The target is an MmcQ/YjbR family DNA-binding protein from Haloprofundus.

Target sequence: MVYPSAERSGRLSEAFENLVLSWPGVRISHRNGYATYCVGDRPFAVVDGMRLALTDLTSEAREALEKEWFADPFRGETGIVETWATVCISPDELESLLPFVRRSYEMARGVEW

Starting antibody Fv, numbered sequentially along each chain: VH: DVQLQESGPGLVKPSQSLSLTCTVTGYSITSGHFWNWIRQFPGNKLEWMGYISYSGSTGYNPSLKSRISITRDTSKNQFFLQLNSVTTEDTATYYCAILRHRTNYWGQGTLVTVSA VL: DIVLTQSPTIMSVSPGEKVTLTCSASSSVNNNLLYWYQQKPGSSPKVWIYSTNRLASGVPARFSGSGSGTSYSLTISSMEAEDAASYFCLQTEDLPRTFGGGTKLELK

Backbone model:
Amino acid sequence: MVYPSAERSGRLSEAFENLVLSWPGVRISHRNGYATYCVGDRPFAVVDGMRLALTDLTSEAREALEKEWFADPFRGETGIVETWATVCISPDELESLLPFVRRSYEMARGVEW
Amino acid sequence: DVQLQESGPGLVKPSQSLSLTCTVTGYSITSGHFWNWIRQFPGNKLEWMGYISYSGSTGYNPSLKSRISITRDTSKNQFFLQLNSVTTEDTATYYCAILRHRTNYWGQGTLVTVSA
Amino acid sequence: DIVLTQSPTIMSVSPGEKVTLTCSASSSVNNNLLYWYQQKPGSSPKVWIYSTNRLASGVPARFSGSGSGTSYSLTISSMEAEDAASYFCLQTEDLPRTFGGGTKLELK
């Protein structure tokens, strides 16, 4: 059984929920122990412990993030997702990533319309 | 490329205030990041003092909370350190920096000596 | 406050020897938020290893890092003259951000 990371390092997940759950169409699903944030059927972020993966950035936005932050592919239980940009942060640093979170969200939201 | 440079008086008398400026070029301090002050004492020990974020929020080391203020002037792309009621124990090299950034964005440091 | 303790304070090492520097935390740290900085005299610190075991750009492959919980290490597989410097660990999980006291690595 895989528990959500909320109890052990769920501080980031809680902060992220508070940031994005009011955004139109956002919902959370849990799979493989990760909190996955979606708009409609499209994920825009995954939170695991102190890892935040942005799953719907354009290559330009991903390159901009990688230029400013240490960012790596997402290393999940089922393998590596090369196109997801993963940054390790504490909850107090989440605000500094907001521009990139919003870009991933807007990409995931806008394509379905 | 982003560059950070510290400036301010190198000598401060006990009980007065230490005031430093970090001038940032190549990046707007309102566009991202947390903008930190860090000091290094004689003997090489490093202490994180606090930050001001791109949105203007601040966080301070509790050991300094009653004496520290970090502010900014976004029109000049500068952020500032004020440390009140200094003693000789505040003698250190003061750095402004972005922590945890892939590129090494620290200023060169400025020595501030507190003496009578 | 999470206290990071580095020992020894000074280490002298001959060229070619393996080096292991340690950093102990007073409470558990998420190893994604544990960093190592290198500092040479007259220069500001540079990020050297991020997230415990990821080398910063330009860091030679002879460097590695490991650890979790309260116990962390930086290893140099074969000491070179250019590696002589002070090394500091940093945690960014909690405020205040805290540095270890540092280890000065000298070439014997």

All structures and binding outcomes here are computed predictions, not measurements.

The variant with heavy p.Ser53His, light p.Leu33Ile and light p.Ala56Val is predicted to bind far less tightly than the starting design. Originally, heavy Ser53 in CDR-H2 hydrogen-bonds to target Glu95, light Leu33 in CDR-L1 rests against target Met50, Cys88, Ile89 and Ser90, and light Ala56 in CDR-L2 touches target Phe70. Added bulk or altered branching may fit these spots poorly, but the variant has no reliable pose to check.

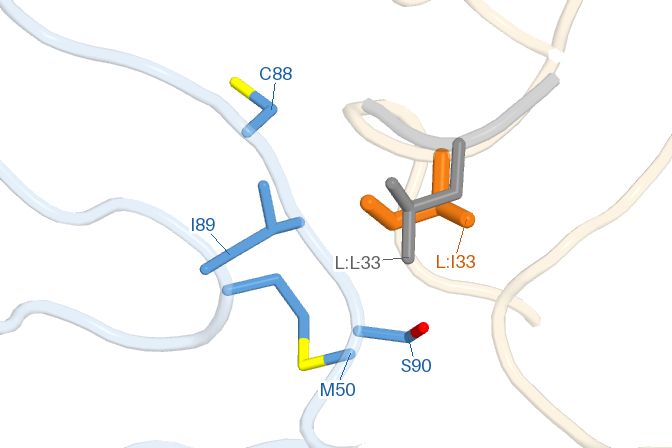
Light p.Leu33Ile beside target Met50, Cys88, Ile89 and Ser90, with the old side chain gray, the new one orange and the target residues blue. The close-ups each come from a single predicted structure, whose polar contacts are dashed; the text follows the consensus of the predictions, so the two can differ.

For heavy p.Arg102Met with light p.Asn30Leu and p.Ala56Ser, predicted binding worsens sharply. In the starting design, heavy Arg102 in CDR-H3 hydrogen-bonds to the backbone of target Glu66 and joins light Ala56 against target Phe70, while light Asn30 touches target Met50. Methionine cannot donate that hydrogen bond, although with no dependable pose the blame stays shared.

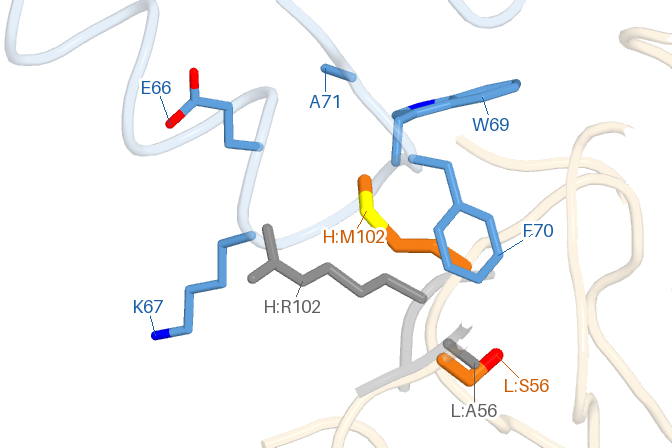
Heavy p.Arg102Met and light p.Ala56Ser, overlaid on the earlier pose near target Glu66, Trp69 and Phe70.

Heavy p.His33Phe with light p.Leu33Ile and p.Tyr50Asp: predicted binding goes steeply down. Heavy His33 in CDR-H1 normally touches target Glu68, and light Tyr50, a framework residue, lies against target Phe70 and hydrogen-bonds to target Asp72. Aspartate removes the ring and could repel Asp72. The isoleucine may also disturb the fit around target Cys88, but the variant cannot be placed with confidence.

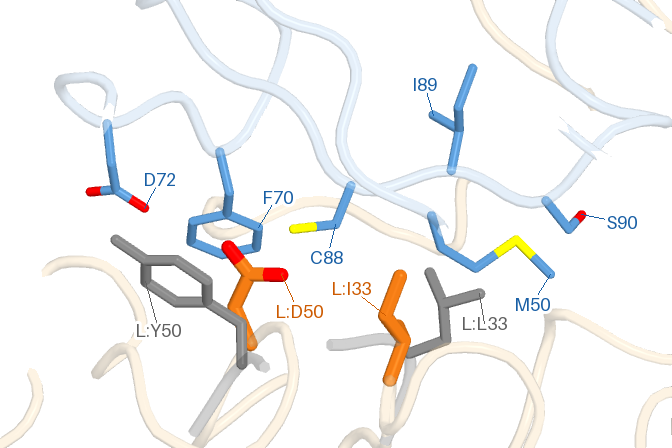
Light p.Leu33Ile and p.Tyr50Asp, overlaid on the earlier pose near target Met50, Phe70, Asp72 and Cys88.

The complex with light p.Arg54Asn alone is modelled as far weaker than the starting one, which remains the best design so far. This CDR-L2 arginine forms a salt bridge with target Asp72, despite sitting near the positive target Arg75. No convincing pose emerges with asparagine, suggesting that this particular interface leans on the bridge.

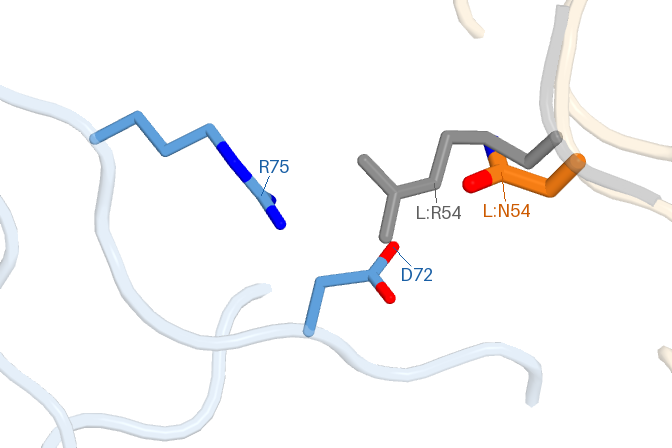
Light p.Arg54Asn, overlaid on the earlier pose beside target Asp72 and Arg75.

With heavy p.His33Val, p.His101Ser and p.Thr103Pro, predicted binding improves. Heavy Val33 and Ser101 still touch target Glu68, though the hydrogen bond from heavy His101 to its backbone goes. Heavy Pro103, like the threonine, only grazes target Lys67. Heavy Arg102 moves its hydrogen bond from the backbone of target Glu66 to that of Ala71, and light Tyr50 gains packing against target Asp72. A smaller side chain and a rigid proline may help CDR-H3 settle. All three changes are carried forward.

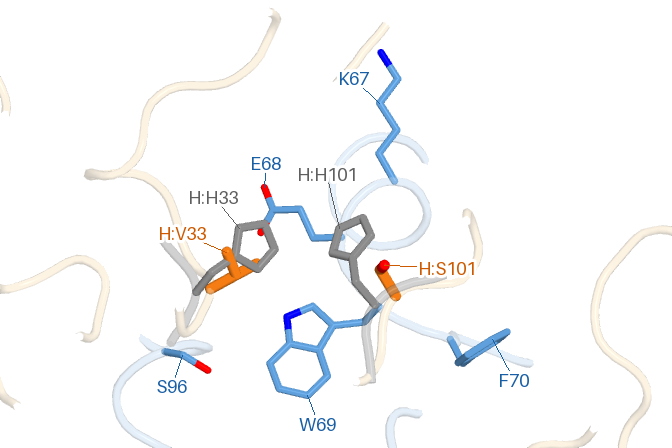
Heavy p.His101Ser and p.His33Val with target Lys67, Glu68, Trp69, Phe70 and Ser96.

Heavy p.Ser57Asp, p.Arg100Gly and p.Arg102Glu: the predicted direction is downward from the best design so far. Heavy position 100 loses its salt bridge to target Glu93 and its hydrogen bond to the target Cys88 backbone. Heavy position 102 leaves target Phe70 and Ala71, heavy Asp57 makes no lasting contact, and the antibody docks differently. Removing two positive charges while adding two negative ones probably suits this acidic surface badly.

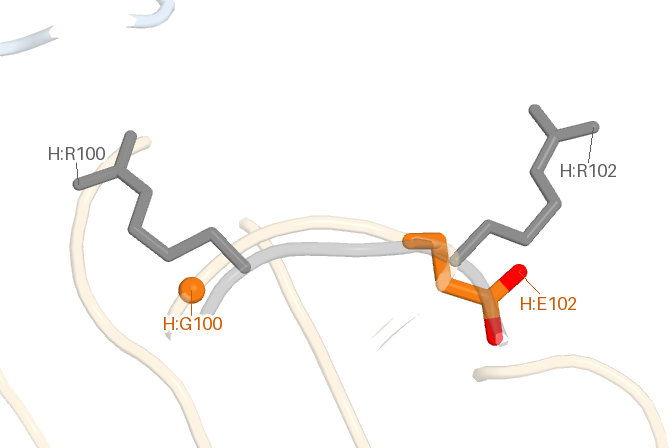
Heavy p.Arg102Glu and p.Arg100Gly, with the old binder overlaid on the new pose and no target residue near enough to draw.

The light p.Arg54Asn variant, now made on the updated heavy chain, is expected to bind less tightly than the best design so far. Here the arginine lies against target Arg75 without bridging to Asp72, and asparagine makes no stable contact. Relieving the like-charge pairing does not seem to be enough, perhaps because the packing goes with it.

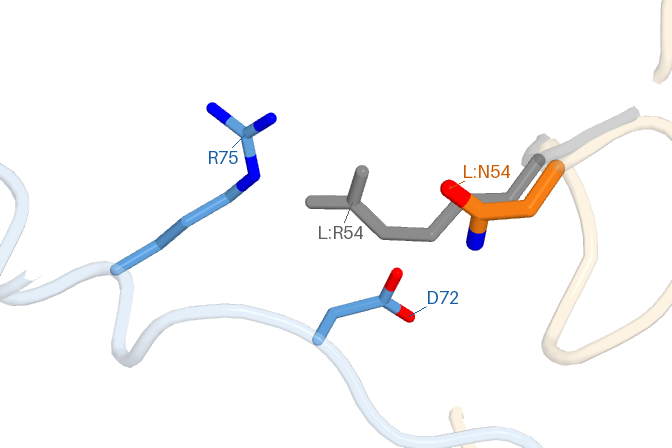
Light p.Arg54Asn beside target Asp72 and Arg75.

For light p.Asp94Glu, predicted binding holds about level. The CDR-L3 aspartate forms salt bridges with target Arg8 and Arg11, whereas the longer glutamate keeps no steady contact. Those bridges may contribute little, as is common when charged groups can be satisfied by water instead. The change is not kept.

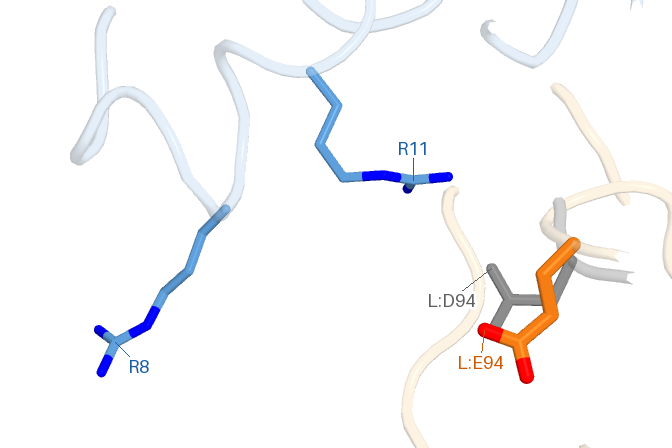
Light p.Asp94Glu beside target Arg8 and Arg11.

Heavy p.Val33Tyr and p.Phe34Ser with light p.Leu95Asn: computed binding goes down. Heavy Tyr33 still touches target Glu68. Heavy Phe34 covers Asp92, Glu93 and Ser96 on a target helix, but serine offers only a hydrogen bond to Ser96. Light Asn95 likewise swaps packing on target Asp92 for a hydrogen bond. The new polar bonds may not repay the lost nonpolar surface, since each has to compete with water.

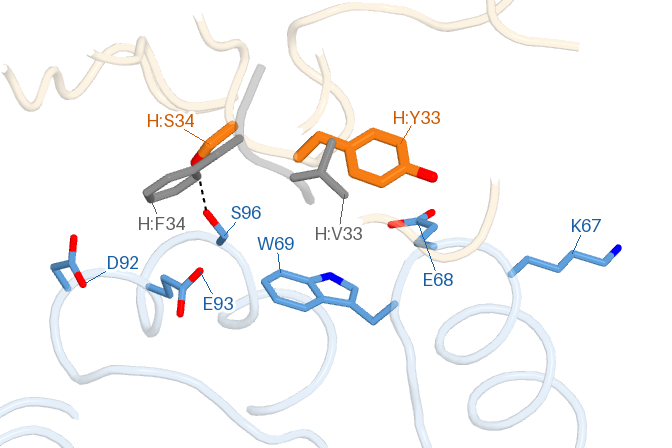
Heavy p.Val33Tyr and p.Phe34Ser near target Glu68, Asp92, Glu93 and Ser96.

The complex with heavy p.Ser101His, which restores the starting residue, is predicted to be far weaker than that of the best design so far. Histidine leans on target Trp69, whereas serine touches Glu68. Heavy Arg102 gains contacts with target Glu66, Glu68 and Trp69, but heavy Tyr27 stops packing on target Glu68, light Tyr50 stops packing on target Asp72, and heavy Ser55 loses its bond to target Glu95. This single change shows that serine is favored in this loop, probably because the larger ring shifts the surrounding interface.

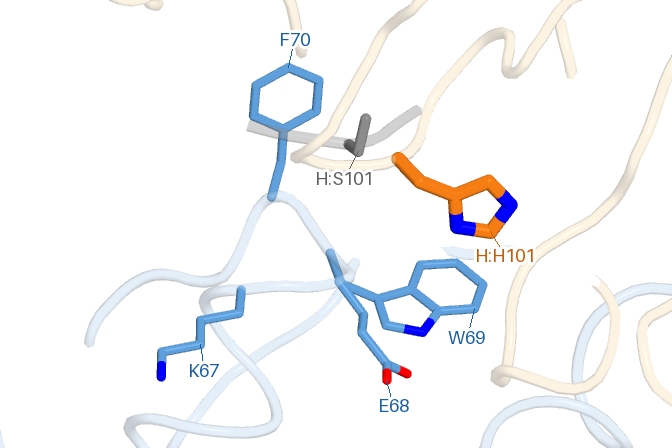
Heavy p.Ser101His with target Lys67, Glu68, Trp69 and Phe70.

With heavy p.Arg102Lys and light p.Leu95Thr and p.Arg97Lys, modelled binding worsens. Heavy Lys102 stays against target Phe70 but drops the hydrogen bond to the target Ala71 backbone. In CDR-L3, light Arg97 bridges target Asp92 and Glu93, while lysine reaches only Glu93, and light Thr95 trades packing on Asp92 for a hydrogen bond. Charge is conserved, so arginine's broad, forked head or leucine's greasy surface may be what is missed.

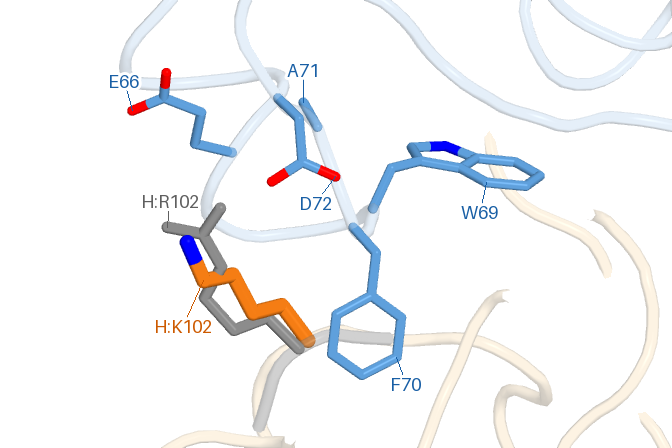
Heavy p.Arg102Lys near target Glu66, Trp69, Phe70, Ala71 and Asp72.

Heavy p.Tyr27Gln with light p.Tyr35Phe and p.Tyr50Phe: predicted affinity falls. Heavy Gln27 gives up the tyrosine's hydrogen bond and packing with target Glu68, and light Phe35 loses touch with target Phe70. Light Phe50 still meets Phe70 but, lacking the hydroxyl, no longer engages target Asp72. Heavy Val33, heavy Arg102 and light Val47 also lose contacts, so these tyrosines may together help seat this stretch of the target.

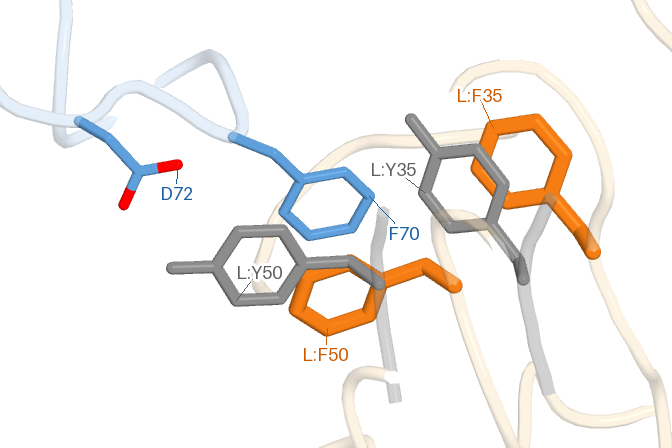
Light p.Tyr50Phe and p.Tyr35Phe beside target Phe70 and Asp72.

The variant with heavy p.Arg100Gly alone is predicted to bind more tightly than the best design so far. The arginine's salt bridge to target Glu93 and hydrogen bond to the target Cys88 backbone disappear, and glycine merely brushes target Phe70. However, heavy Ser101 takes over the Cys88 bond, rests on target Trp69 and pairs backbone to backbone with Phe70. Heavy Val33, Ser55 and Arg102 give up contacts along the way.

Glycine's small size and flexibility probably let CDR-H3 fit more closely. Its earlier poor showing may therefore owe more to the acidic changes that accompanied it. This change is carried forward.

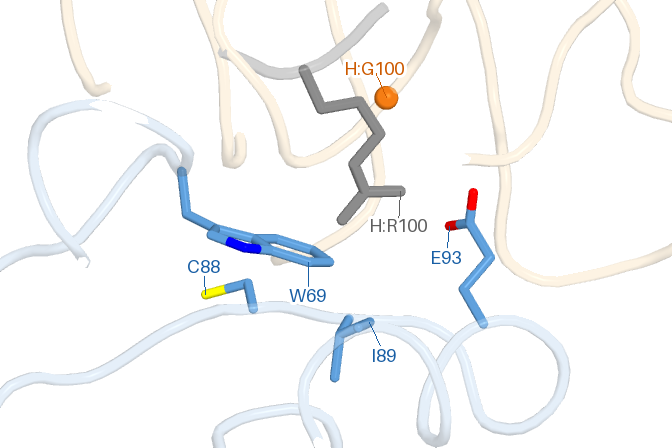
Heavy p.Arg100Gly with target Trp69, Cys88, Ile89 and Glu93.

For heavy p.Ser101Ala and p.Pro103Ile with light p.Asn32Leu, expected binding worsens. Heavy Ala101 loses the serine's hydrogen bonds and its packing on target Trp69. Heavy Pro103 by now nestles against target Glu68, Trp69 and Phe70, whereas isoleucine only skims Lys67, and heavy Arg102 loses the salt bridge it now makes with Glu68. Light Leu32 keeps the asparagine's partners, target Arg51 and Cys88. CDR-H3 seems to lose its fit, though the light chain change may contribute too.

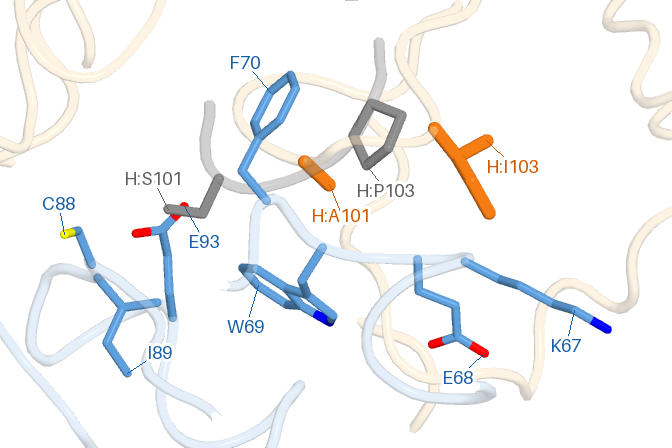
Heavy p.Ser101Ala and p.Pro103Ile near target Lys67, Glu68, Trp69, Phe70 and Cys88.

Heavy p.Tyr54Ser and p.Arg102Trp with light p.Asn32Trp: the prediction points downward. Heavy Ser54 hardly reaches target Glu95 and Ser96, which the tyrosine covers. Heavy Trp102 lies against target Glu68, Trp69 and Glu93 but cannot form the salt bridge, and light Trp32 stays on target Arg51 and Cys88. Heavy Phe34, Tyr51 and Ser53 gain contacts with the target helix, apparently too little to offset the lost ring, the lost charge or the added bulk.

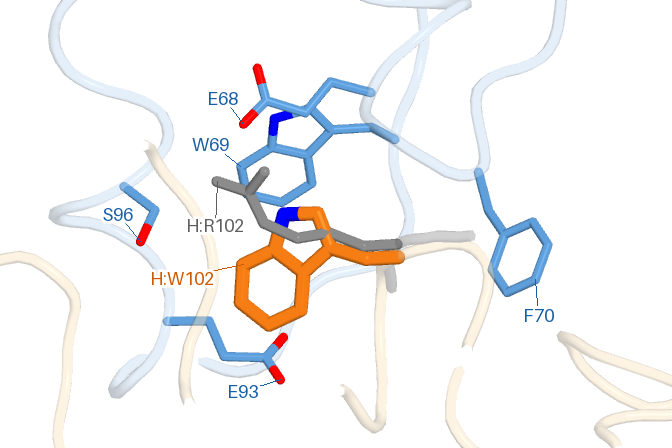
Heavy p.Arg102Trp with target Glu68, Trp69, Phe70, Glu93 and Ser96.

The complex with only light p.Asn32Leu is computed to be far weaker than that of the best design so far. Both side chains sit against Arg51 and Cys88 on the target's strands, so the local contacts do not explain the drop. Farther away, light Tyr50 loses its packing on target Asp72, and light Arg97 loses its hydrogen bond to target Ser90 and its salt bridge to target Glu93. A larger, nonpolar residue here may nudge the light chain out of position.

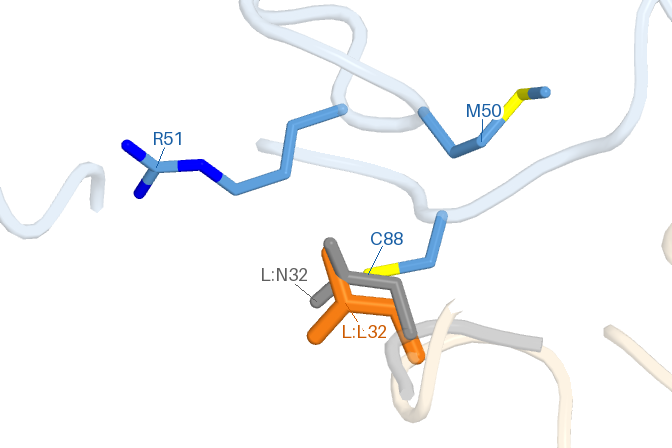
Light p.Asn32Leu beside target Met50, Arg51 and Cys88.

With heavy p.Tyr54Phe and p.Gly59Ser and light p.Arg54Asn, predicted binding improves. Heavy Phe54 still covers target Glu95 and Ser96 without the tyrosine's hydrogen bond, heavy position 59 has no steady contact either way, and heavy Tyr51 gains a hydrogen bond to target Asp92. Light Asn54 gives up a salt bridge to target Asp72 but removes a positive charge near target Arg75. Since that change alone was unfavorable twice, its cost seems to depend on the rest of the interface, or is outweighed here. No single change can take the credit, and all three are kept.

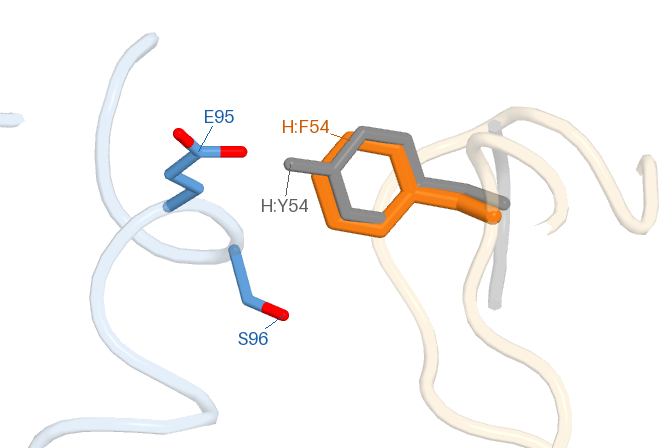
Heavy p.Tyr54Phe beside target Glu95 and Ser96.

That variant is the best overall, and it is predicted to bind far better than the start. It carries heavy p.His33Val, p.Tyr54Phe, p.Gly59Ser, p.Arg100Gly, p.His101Ser and p.Thr103Pro, plus light p.Arg54Asn.

Final sequence: VH: DVQLQESGPGLVKPSQSLSLTCTVTGYSITSGVFWNWIRQFPGNKLEWMGYISFSGSTSYNPSLKSRISITRDTSKNQFFLQLNSVTTEDTATYYCAILGSRPNYWGQGTLVTVSA VL: DIVLTQSPTIMSVSPGEKVTLTCSASSSVNNNLLYWYQQKPGSSPKVWIYSTNNLASGVPARFSGSGSGTSYSLTISSMEAEDAASYFCLQTEDLPRTFGGGTKLELK

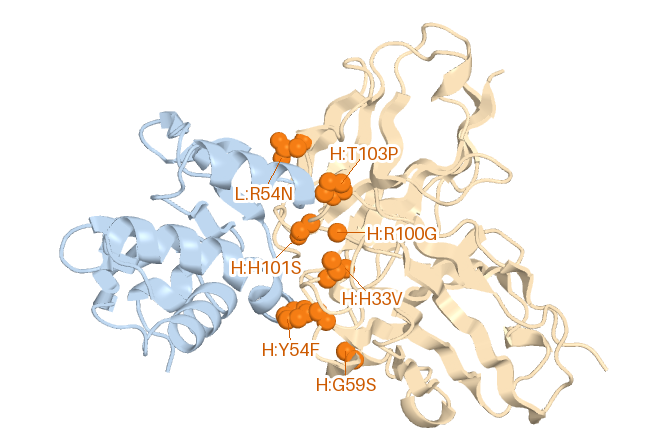
The whole final complex, with the target pale blue, the binder pale orange and the side chains that differ from the start as orange spheres.

For this target, the predictions favor a CDR-H3 that fits closely against target Glu68, Trp69 and Phe70. That means glycine at heavy 100 to make room, serine at heavy 101 to bond with the target backbone, arginine at heavy 102 to pair with Glu68, and proline at heavy 103 for packing. Tyrosines at heavy 27 and light 50 flank this stretch, hydrogen-bonding to target Glu68 and Asp72.

Along the acidic target helix from Asp92 to Ser96, they favor aromatic rings at heavy 34 and 54, leucine at light 95 and arginine at light 97. Near target Cys88, they favor asparagine at light 32 and leucine at light 33. The preferences at heavy 100, heavy 101 and light 32 rest on single changes, while the others come from combinations and are less certain.

The predictions argue against histidine at heavy 101 in the remodelled loop, leucine at light 32, extra negative charge facing the acidic patches, and trading nonpolar packing for small polar side chains. Salt bridges deserve case-by-case judgment: those from light 94 appear dispensable, the value of arginine at light 54 seems to vary with its setting, and the bridge from heavy 100 is worth giving up for a better modelled loop fit.